The target is a CheW-like domain-containing protein from unclassified Bacteroidota.

Target sequence: MITEEVLQTPNSYLTFQLNNERFAIHVSKLLNIIELIPVTQVPKSPDFIKGVINLRGSILAVIELKMKLNLEASNYTKESCIVVLQVLVEGEPTDVGVIVDSVHDVIEIDEKEIQPPLNVGVKFKSEFVKGVFKFKDRFIMILDIDKIFSDKLLELY

Starting binder sequence: MSLSDFFGKLGPIYEFIYRFNAKPTEENRKEFKKLLRDVYDSLGDDEDDKEDKEFIETVLKWLN

Here is the predicted structure of the unmutated complex.
Amino acid sequence: MITEEVLQTPNSYLTFQLNNERFAIHVSKLLNIIELIPVTQVPKSPDFIKGVINLRGSILAVIELKMKLNLEASNYTKESCIVVLQVLVEGEPTDVGVIVDSVHDVIEIDEKEIQPPLNVGVKFKSEFVKGVFKFKDRFIMILDIDKIFSDKLLELY
Amino acid sequence: MSLSDFFGKLGPIYEFIYRFNAKPTEENRKEFKKLLRDVYDSLGDDEDDKEDKEFIETVLKWLN
């Protein structure tokens, strides 16, 4: 039975919200989406490290994505969730969680339709945005998720 | 600046969290527990160290 392979395309992106902005990451990085559960704060951690959680025996670092992107903080709601991603840290596949305000649809984005960030006047820290895509009269910022979690995360200080 | 400079004595723990999540083998779990105990034993009794000890106790509980 071949049912789900046809539904997965190489250009599928998970879309989500941070404040009033829409973002996307390629679904190849996506492992799971879970409800926002209490995060154990790590003493003396920077603001963008929310803490750690126990996810079925794994210790998952949870990042406050708004702080990493230099966006304005806001309160969590019932729509807030943790998006569990697999990224490369020093060449090793590593699971991390990021907090988002809400998760939206998975959409297909044609690479030819992705514009450079400068074309749309991105107002926040653009080093982590690799492109923008116009969808239904709104722009979606495509994140370079591996860059967000590069060696610079460990040496930011 | 290194992680140890920023997180103090907890720096090695943060580095190991990423390695443990990448390869959550029983060997790495045992190594992680040893690291946690070694750091715990290096801590004193001042208020900063008490917070670090409580964090380590929480993570150790999870690894059991």
């Amino acid at each position: 039975m071949i049912t789900e392979e046809v539904l997965q395309t190489p250009n599928s992106y998970l879309t989500f919200q941070l404040n009033n902005e829409r973002f996307a990451i390629h679904v190849s990085k996506l492992l799971n989406i879970i409800e926002l559960i209490p995060v154990t704060q790590v003493p003396k951690s920077p603001d963008f490290i929310k803490g750690v959680i126990n996810l079925r025996g794994s210790i998952l670092a949870v990042i406050e994505l708004k702080m990493k992107l230099n966006l304005e903080a806001s309160n969590y709601t019932k729509e807030s969730c943790i998006v569990v991603l697999q990224v490369l840290v020093e060449g090793e596949p590593t699971d991390v969680g990021v907090i988002v305000d809400s998760v939206h649809d998975v959409i297909e984005i044609d690479e030819k339709e992705i514009q450079p960030p400068l074309n749309v006047g991105v107002k926040f820290k653009s080093e982590f945005v690799k492109g923008v895509f116009k969808f239904k009269d709104r722009f979606i910022m495509i994140l370079d998720i591996d860059k967000i979690f590069s060696d610079k995360l460990l040496e930011l200080y | 600046m290194s992680l140890s400079d920023f997180f103090g004595k907890l720096g090695p723990i943060y580095e190991f969290i990423y390695r443990f999540n990448a390869k959550p083998t029983e060997e790495n779990r045992k190594e992680f527990k040893k690291l946690l105990r070694d750091v715990y034993d290096s801590l004193g009794d001042d208020e900063d160290d008490k917070e670090d000890k409580e964090f380590i106790e929480t993570v150790l509980k999870w690894l059991n």

All structures and outcomes here are model predictions, and none has been checked by experiment.

## Trial 1: E51K, F55H, L63K

After E51K, F55H and L63K, predicted affinity is lower than the starting design's. Binder F55 originally rests on target T40, V42, P43 and V52, with E51 against target P43 and L63 against target I59. The variant has no reliable pose. Polar or charged groups plausibly suit this mostly nonpolar surface poorly, though no single mutation can be blamed.

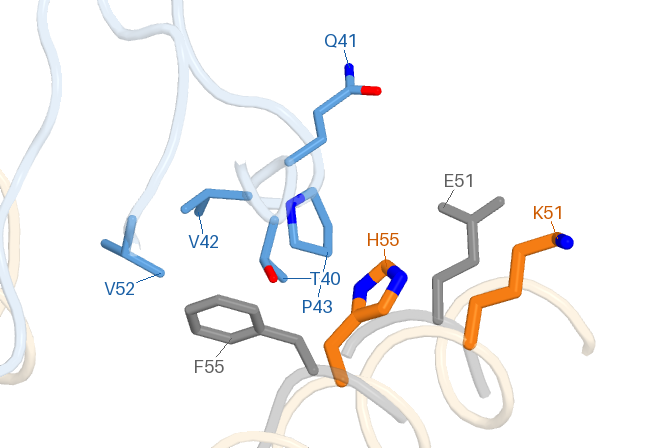
F55H and E51K near target T40 to P43 and V52, with the variant overlaid on the earlier pose (old side chains gray, new ones orange, target residues blue). Each close-up shows one of several predicted models, with close polar atoms joined by dashes; the description keeps to bonds found in a majority of the models.

## Trial 2: L3V

L3V seems not to matter for predicted binding. In the binder's N-terminal loop, L3 has no stable partner, while valine reaches target Y157. Binder F7 meanwhile loses target K44, and the starting design remains the current lead.

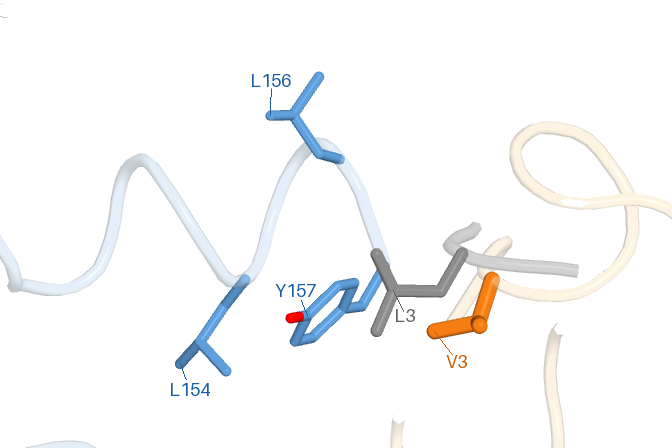
L3V with target L154, L156 and Y157.

## Trial 3: L3I, A22I, F55V

On this prediction, L3I, A22I and F55V would weaken binding, and the variant cannot be placed confidently. Binder L3 has no steady contact to lose and A22 only grazes target P93. Shrinking F55 may leave the patch around target V42 uncovered, but that mutation is not isolated.

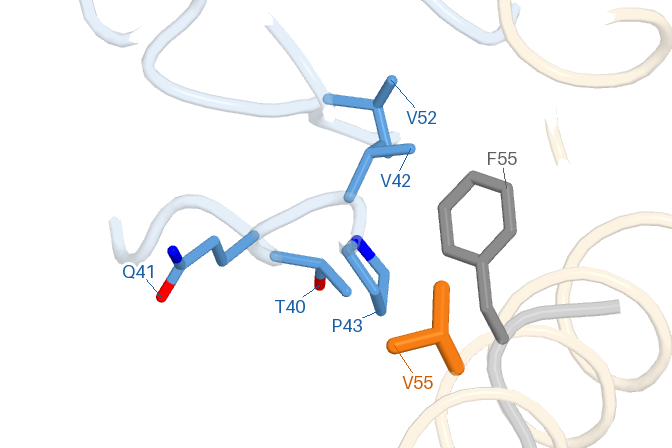
F55V with target T40 to P43 and V52.

## Trial 4: M1V, Y14K, E51I

After M1V, Y14K and E51I, predicted affinity is about the same. Binder position 1 stays off the target, and isoleucine at 51 keeps the contact with target P43. Lysine at 14, in helix 1, gives up tyrosine's packing on target V42 and merely brushes S45, at no evident net cost. The mutations are not kept.

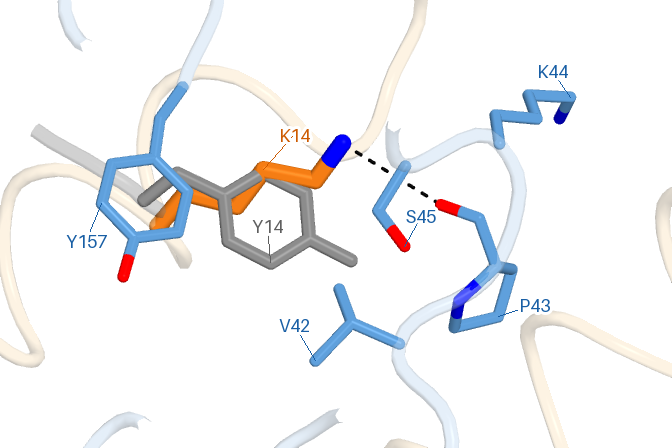
Y14K with target V42 to S45 and Y157.

## Trial 5: F7L, Y18Q, F20I

F7L, Y18Q and F20I appear to leave predicted binding about unchanged, so the current lead stays. Binder position 7 leaves target K44, S45 and P46, position 18 trades packing on target A61 and T94 for a light touch on T94, and position 20 remains marginal. The pose shifts, and the contacts do not explain why these losses are tolerated.

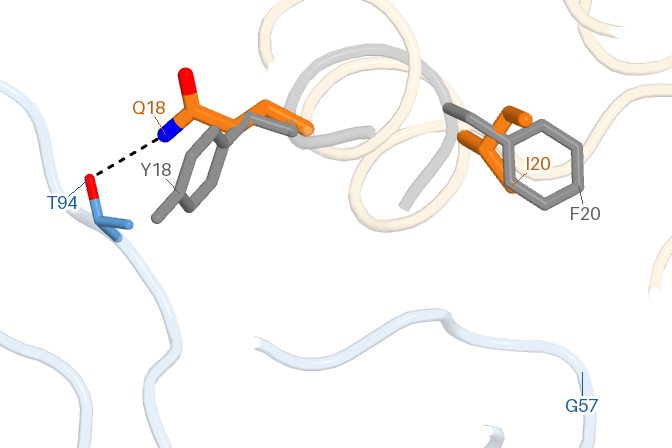
Y18Q and F20I near target G57 and T94, with the old binder overlaid on the new pose.

## Trial 6: F6Y, Y14M, W62M

On this prediction, F6Y, Y14M and W62M would strengthen binding, and the variant becomes the current lead. Binder Y6 keeps target P46 and adds L154, while M14 still covers target V42. In helix 3, M62 retains target V52, N54 and I59 but releases T40 and I53.

Binder F7 also exchanges target K44 for V42 and I49, and F55 gains target Q41. Flexible methionines may let neighboring rings settle more closely, although the credit belongs to the whole set.

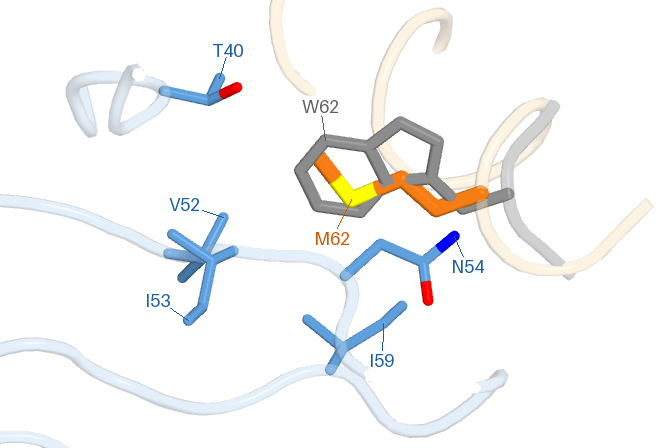
W62M with target T40, V52, I53, N54 and I59.

## Trial 7: Y6Q, L10Y, F32L

After Y6Q, L10Y and F32L, predicted affinity is lower. Binder Q6 loses target P46 and L154 and only skims K44, while Y10 has less contact with target P43 than leucine does. Position 32 stays at the edge of target I59, and F55 loses target V52. Poorer nonpolar cover of the target's prolines is a plausible cause.

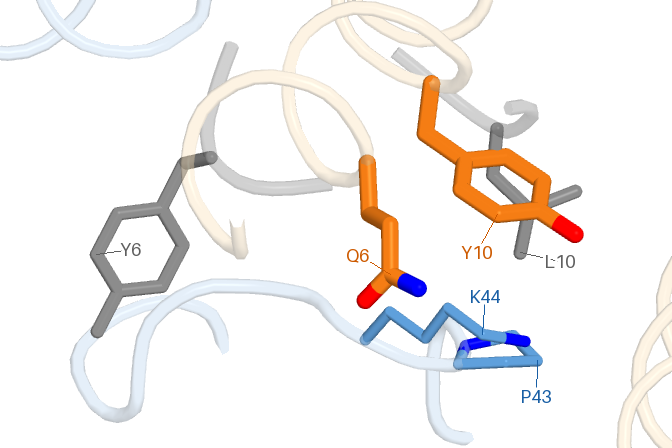
Y6Q and L10Y near target P43 and K44, with the old binder overlaid on the new pose.

## Trial 8: Y18F

Y18F seems to help predicted binding and joins the current lead. Binder Y18 lies against target T94 and makes a backbone hydrogen bond to it, whereas phenylalanine packs on target I49 and A61. The mutation removes only a hydroxyl, which probably lets the ring enter a nonpolar site without burying a polar group.

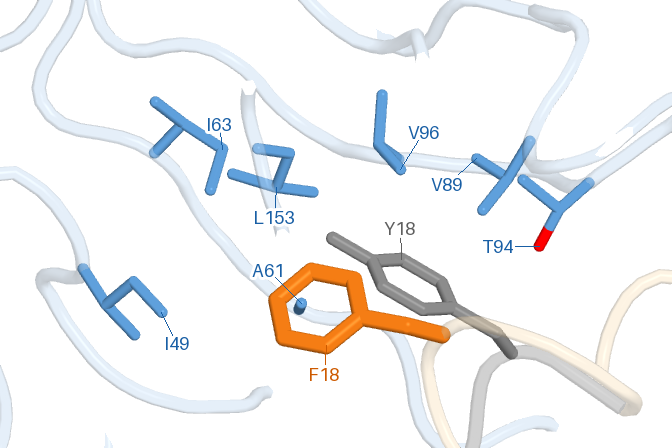
Y18F with target I49, A61, I63, V89, T94, V96 and L153.

## Trial 9: M14R, I17V, F55Y

On this prediction, M14R, I17V and F55Y would make binding much weaker, and no dependable pose emerges. In the current lead, binder M14 covers target V42, I17 covers target I59, and F55 spans target T40 to P43 and V52. Added polarity around V42 may be responsible, but the earlier tolerance of lysine at 14 argues against charge alone.

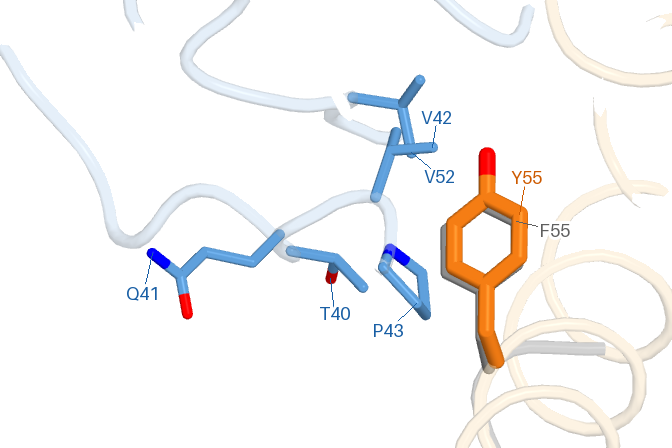
F55Y with target T40 to P43 and V52.

## Trial 10: T58V

After T58V, predicted affinity is essentially unchanged, and the mutation is not kept. Threonine and valine have similar shapes, and both pack on target T40 from binder helix 3. The hydroxyl appears dispensable.

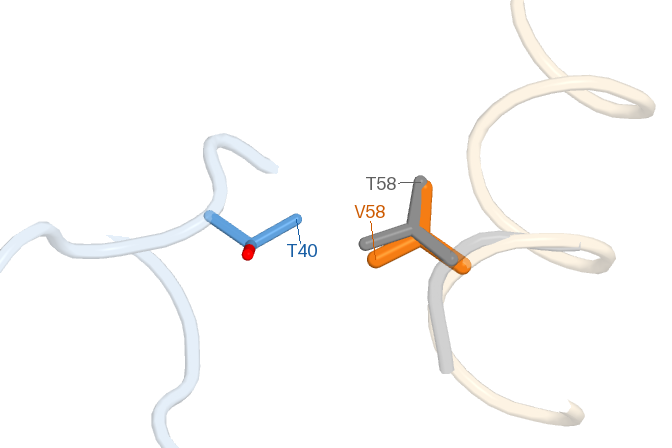
T58V with target T40.

## Trial 11: F55Y

F55Y alone seems to hurt predicted binding. Binder Y55 still covers target T40 to P43 but loses V52, suggesting that the site accommodates a hydroxyl poorly. The drop is smaller than in trial 9, so M14R or I17V probably contributes there.

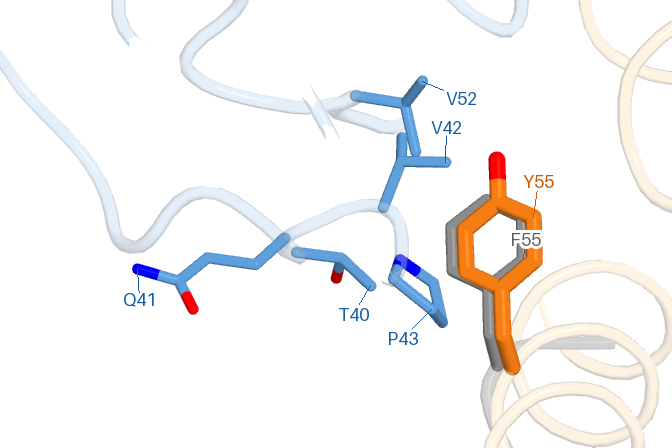
F55Y as a single mutation, with target T40 to P43 and V52.

## Trial 12: N21I, A22Y, F32W

On this prediction, N21I, A22Y and F32W would weaken binding. Binder position 21 loses its hydrogen bond to the backbone of target I59, and position 22 leaves target T94. Both larger side chains only graze target D95, while W32 keeps target I59.

Binder R29 also loses a hydrogen bond to the backbone of target G57, and M62 leaves target I59. Added bulk may disturb this edge, outweighing gains that include a hydrogen bond from binder Y6 to the backbone of target K44.

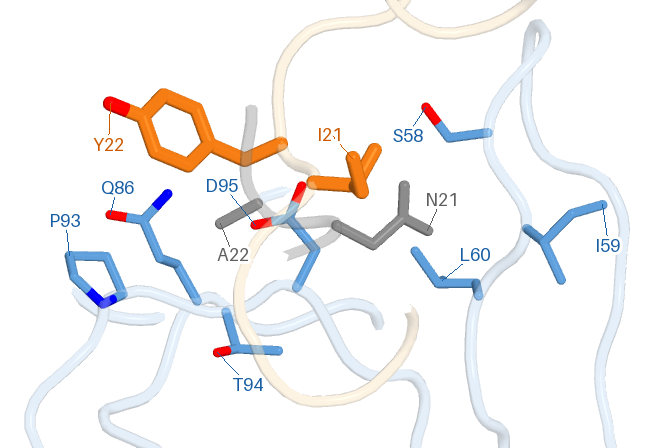
N21I and A22Y with target S58 to L60, Q86 and P93 to D95.

## Trial 13: F7Y, I17V, N21A

After F7Y, I17V and N21A, predicted affinity is higher, and all three enter the current lead. Binder Y7 keeps target V42, S45 and P46 but drops I49. The smaller V17 reaches target V52 and A61 as well as I59, and M14 gains target V52.

Binder A21 makes only light contacts, so asparagine's hydrogen bond to target I59 is not essential in this combination. Smaller side chains may let helix 1 sit closer to the target's strands.

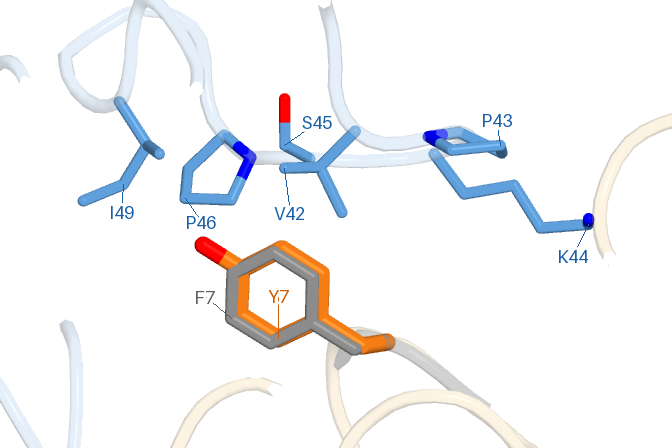
F7Y with target V42 to P46 and I49.

## Trial 14: E15K, R19E, D52N

E15K, R19E and D52N seem to make little difference to predicted binding and are not kept. Binder position 15, previously free, now meets target L156 and Y157, and L3 gains target P46, F48 and L153. Position 19 stays unengaged. These gains may offset the loss of the salt bridge from binder D52 to target K44 and of M14's contact with target V52.

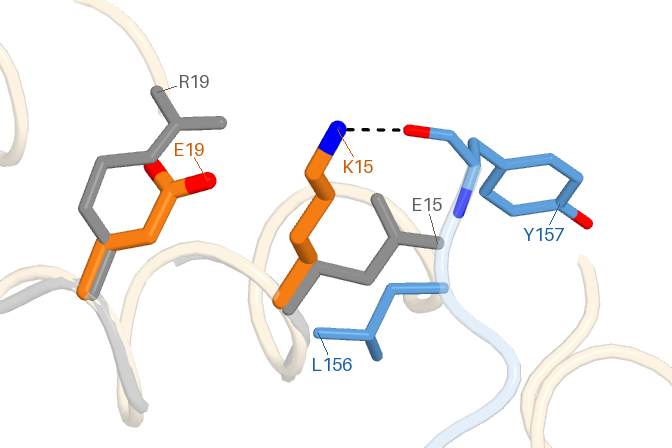
E15K and R19E with target L156 and Y157.

## Trial 15: G11V, E15K, V59L

On this prediction, G11V, E15K and V59L would strengthen binding, giving a new current lead. Binder positions 11 and 15 previously lack stable partners, but now K15 packs on target L156 and V11 brushes it. Leucine at binder position 59 turns a marginal contact with target I59 into proper packing, plausibly through its longer reach.

Binder Y7 gains a backbone-to-backbone hydrogen bond with target K44, L3 meets target E155 and F20 meets target S58. Binder M14 and V17 lose target V52, and V17 also loses A61. Since E15K also appears in the neutral trial 14, it may not be the main contributor.

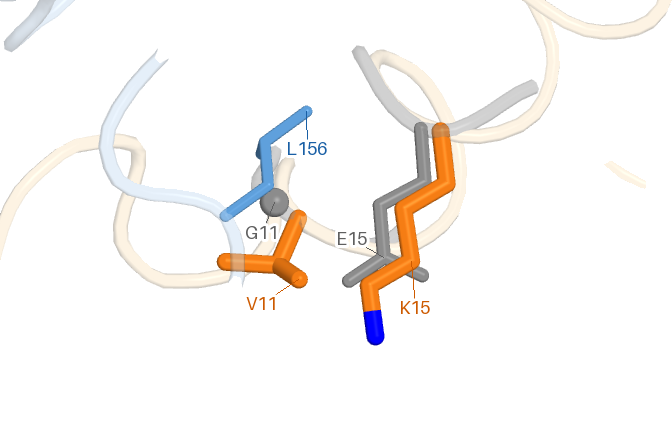
E15K and G11V with target L156.

## Trial 16: L59F

After L59F, predicted affinity is lower. Binder F59 still packs on target I59, but Y7 loses its hydrogen bond with target K44, L3 leaves target E155 and F18 leaves target V89. Despite some new packing elsewhere, the larger ring probably seats the binder less well.

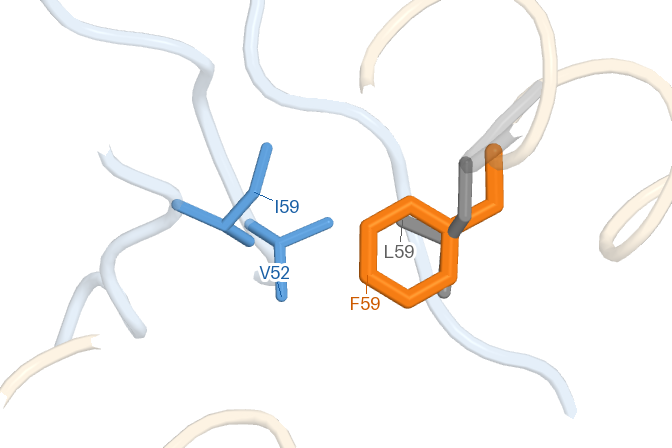
L59F with target V52 and I59.

## Trial 17: L3P, L10V, F18Y

L3P, L10V and F18Y seem to hurt predicted binding. Binder position 3 moves from target E155 to Y157, and the shorter V10 loosens its hold on target P43. Binder Y18 keeps target A61 and V89 and adds L153, but restores the hydroxyl disfavored in trial 8.

Binder Y7 also loses its backbone hydrogen bond, and F55 loses target V52. A new salt bridge from binder E51 to target K44 apparently fails to compensate.

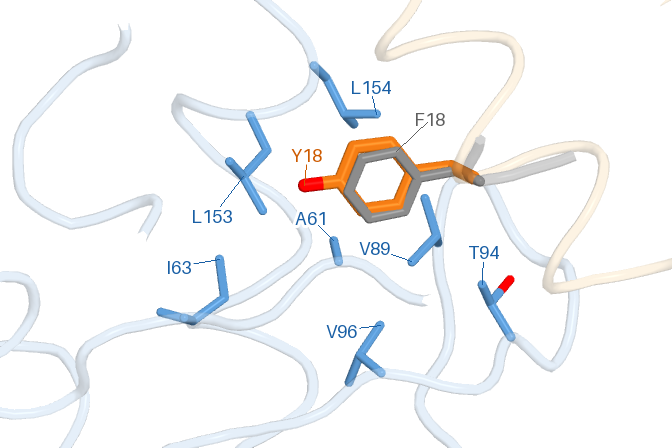
F18Y with target A61, I63, V89, T94, V96, L153 and L154.

## Trial 18: L3I, F32W, E51N

On this prediction, L3I, F32W and E51N would make binding much weaker. Binder position 3 loses target E155 and N51 only skims target P43, although W32 packs more fully on target I59. Binder Y7 loses target L156, M62 loses target I53, and both V17 and M62 gain target V52. These modest changes do not explain so large a drop.

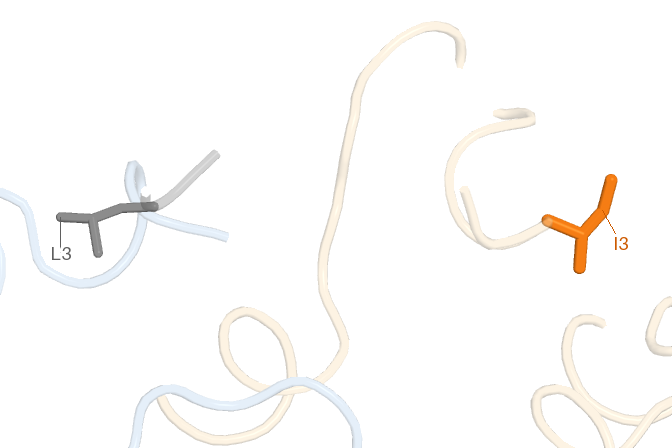
L3I, with the old binder overlaid on the new pose and no target residue close enough to draw.

## What the predictions favor

The best design is the one from trial 15, which has a confidently modelled interface and is predicted to bind far better than the start. It carries F6Y, F7Y, G11V, Y14M, E15K, I17V, Y18F, N21A, V59L and W62M.

Final binder sequence: MSLSDYYGKLVPIMKFVFRFAAKPTEENRKEFKKLLRDVYDSLGDDEDDKEDKEFIETLLKMLN

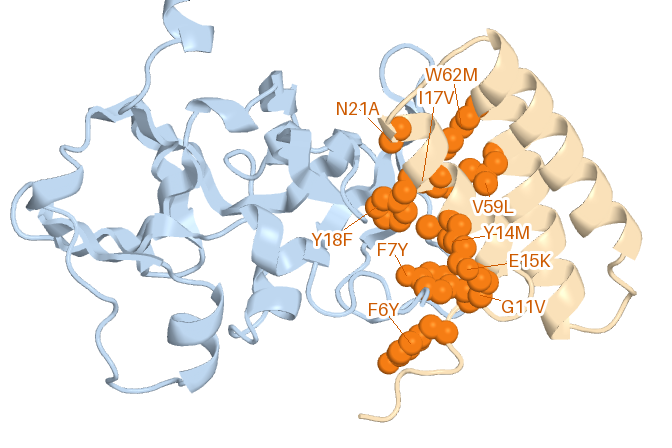
The final complex, with the target pale blue, the binder pale orange and side chains that differ from the start as orange spheres.

The predictions favor close, mostly nonpolar cover of two target surfaces. On the loop from T40 to P46, they favor aromatic rings at binder positions 6 and 7, leucine at 10, methionine at 14 and phenylalanine at 55, which also reaches target V52. On the strands, they favor phenylalanine at binder position 18 against target A61 and V89, with the aliphatic V17, L59, M62 and L63 around target I59 and a small residue at 21.

At the edges, binder L3 and K15 meet target E155 and L156. Target K44 offers a backbone hydrogen bond to binder Y7 and a salt bridge to D52, though the bridge can be lost within an otherwise neutral set. Binder position 58 accepts threonine or valine.

The clearest things to avoid, each tested singly, are a hydroxyl on the ring at binder position 18 or 55 and phenylalanine at 59. Replacing L10 or F32, or adding bulk at 21 and 22, also accompanies weaker predicted binding, but that evidence comes only from combined mutations.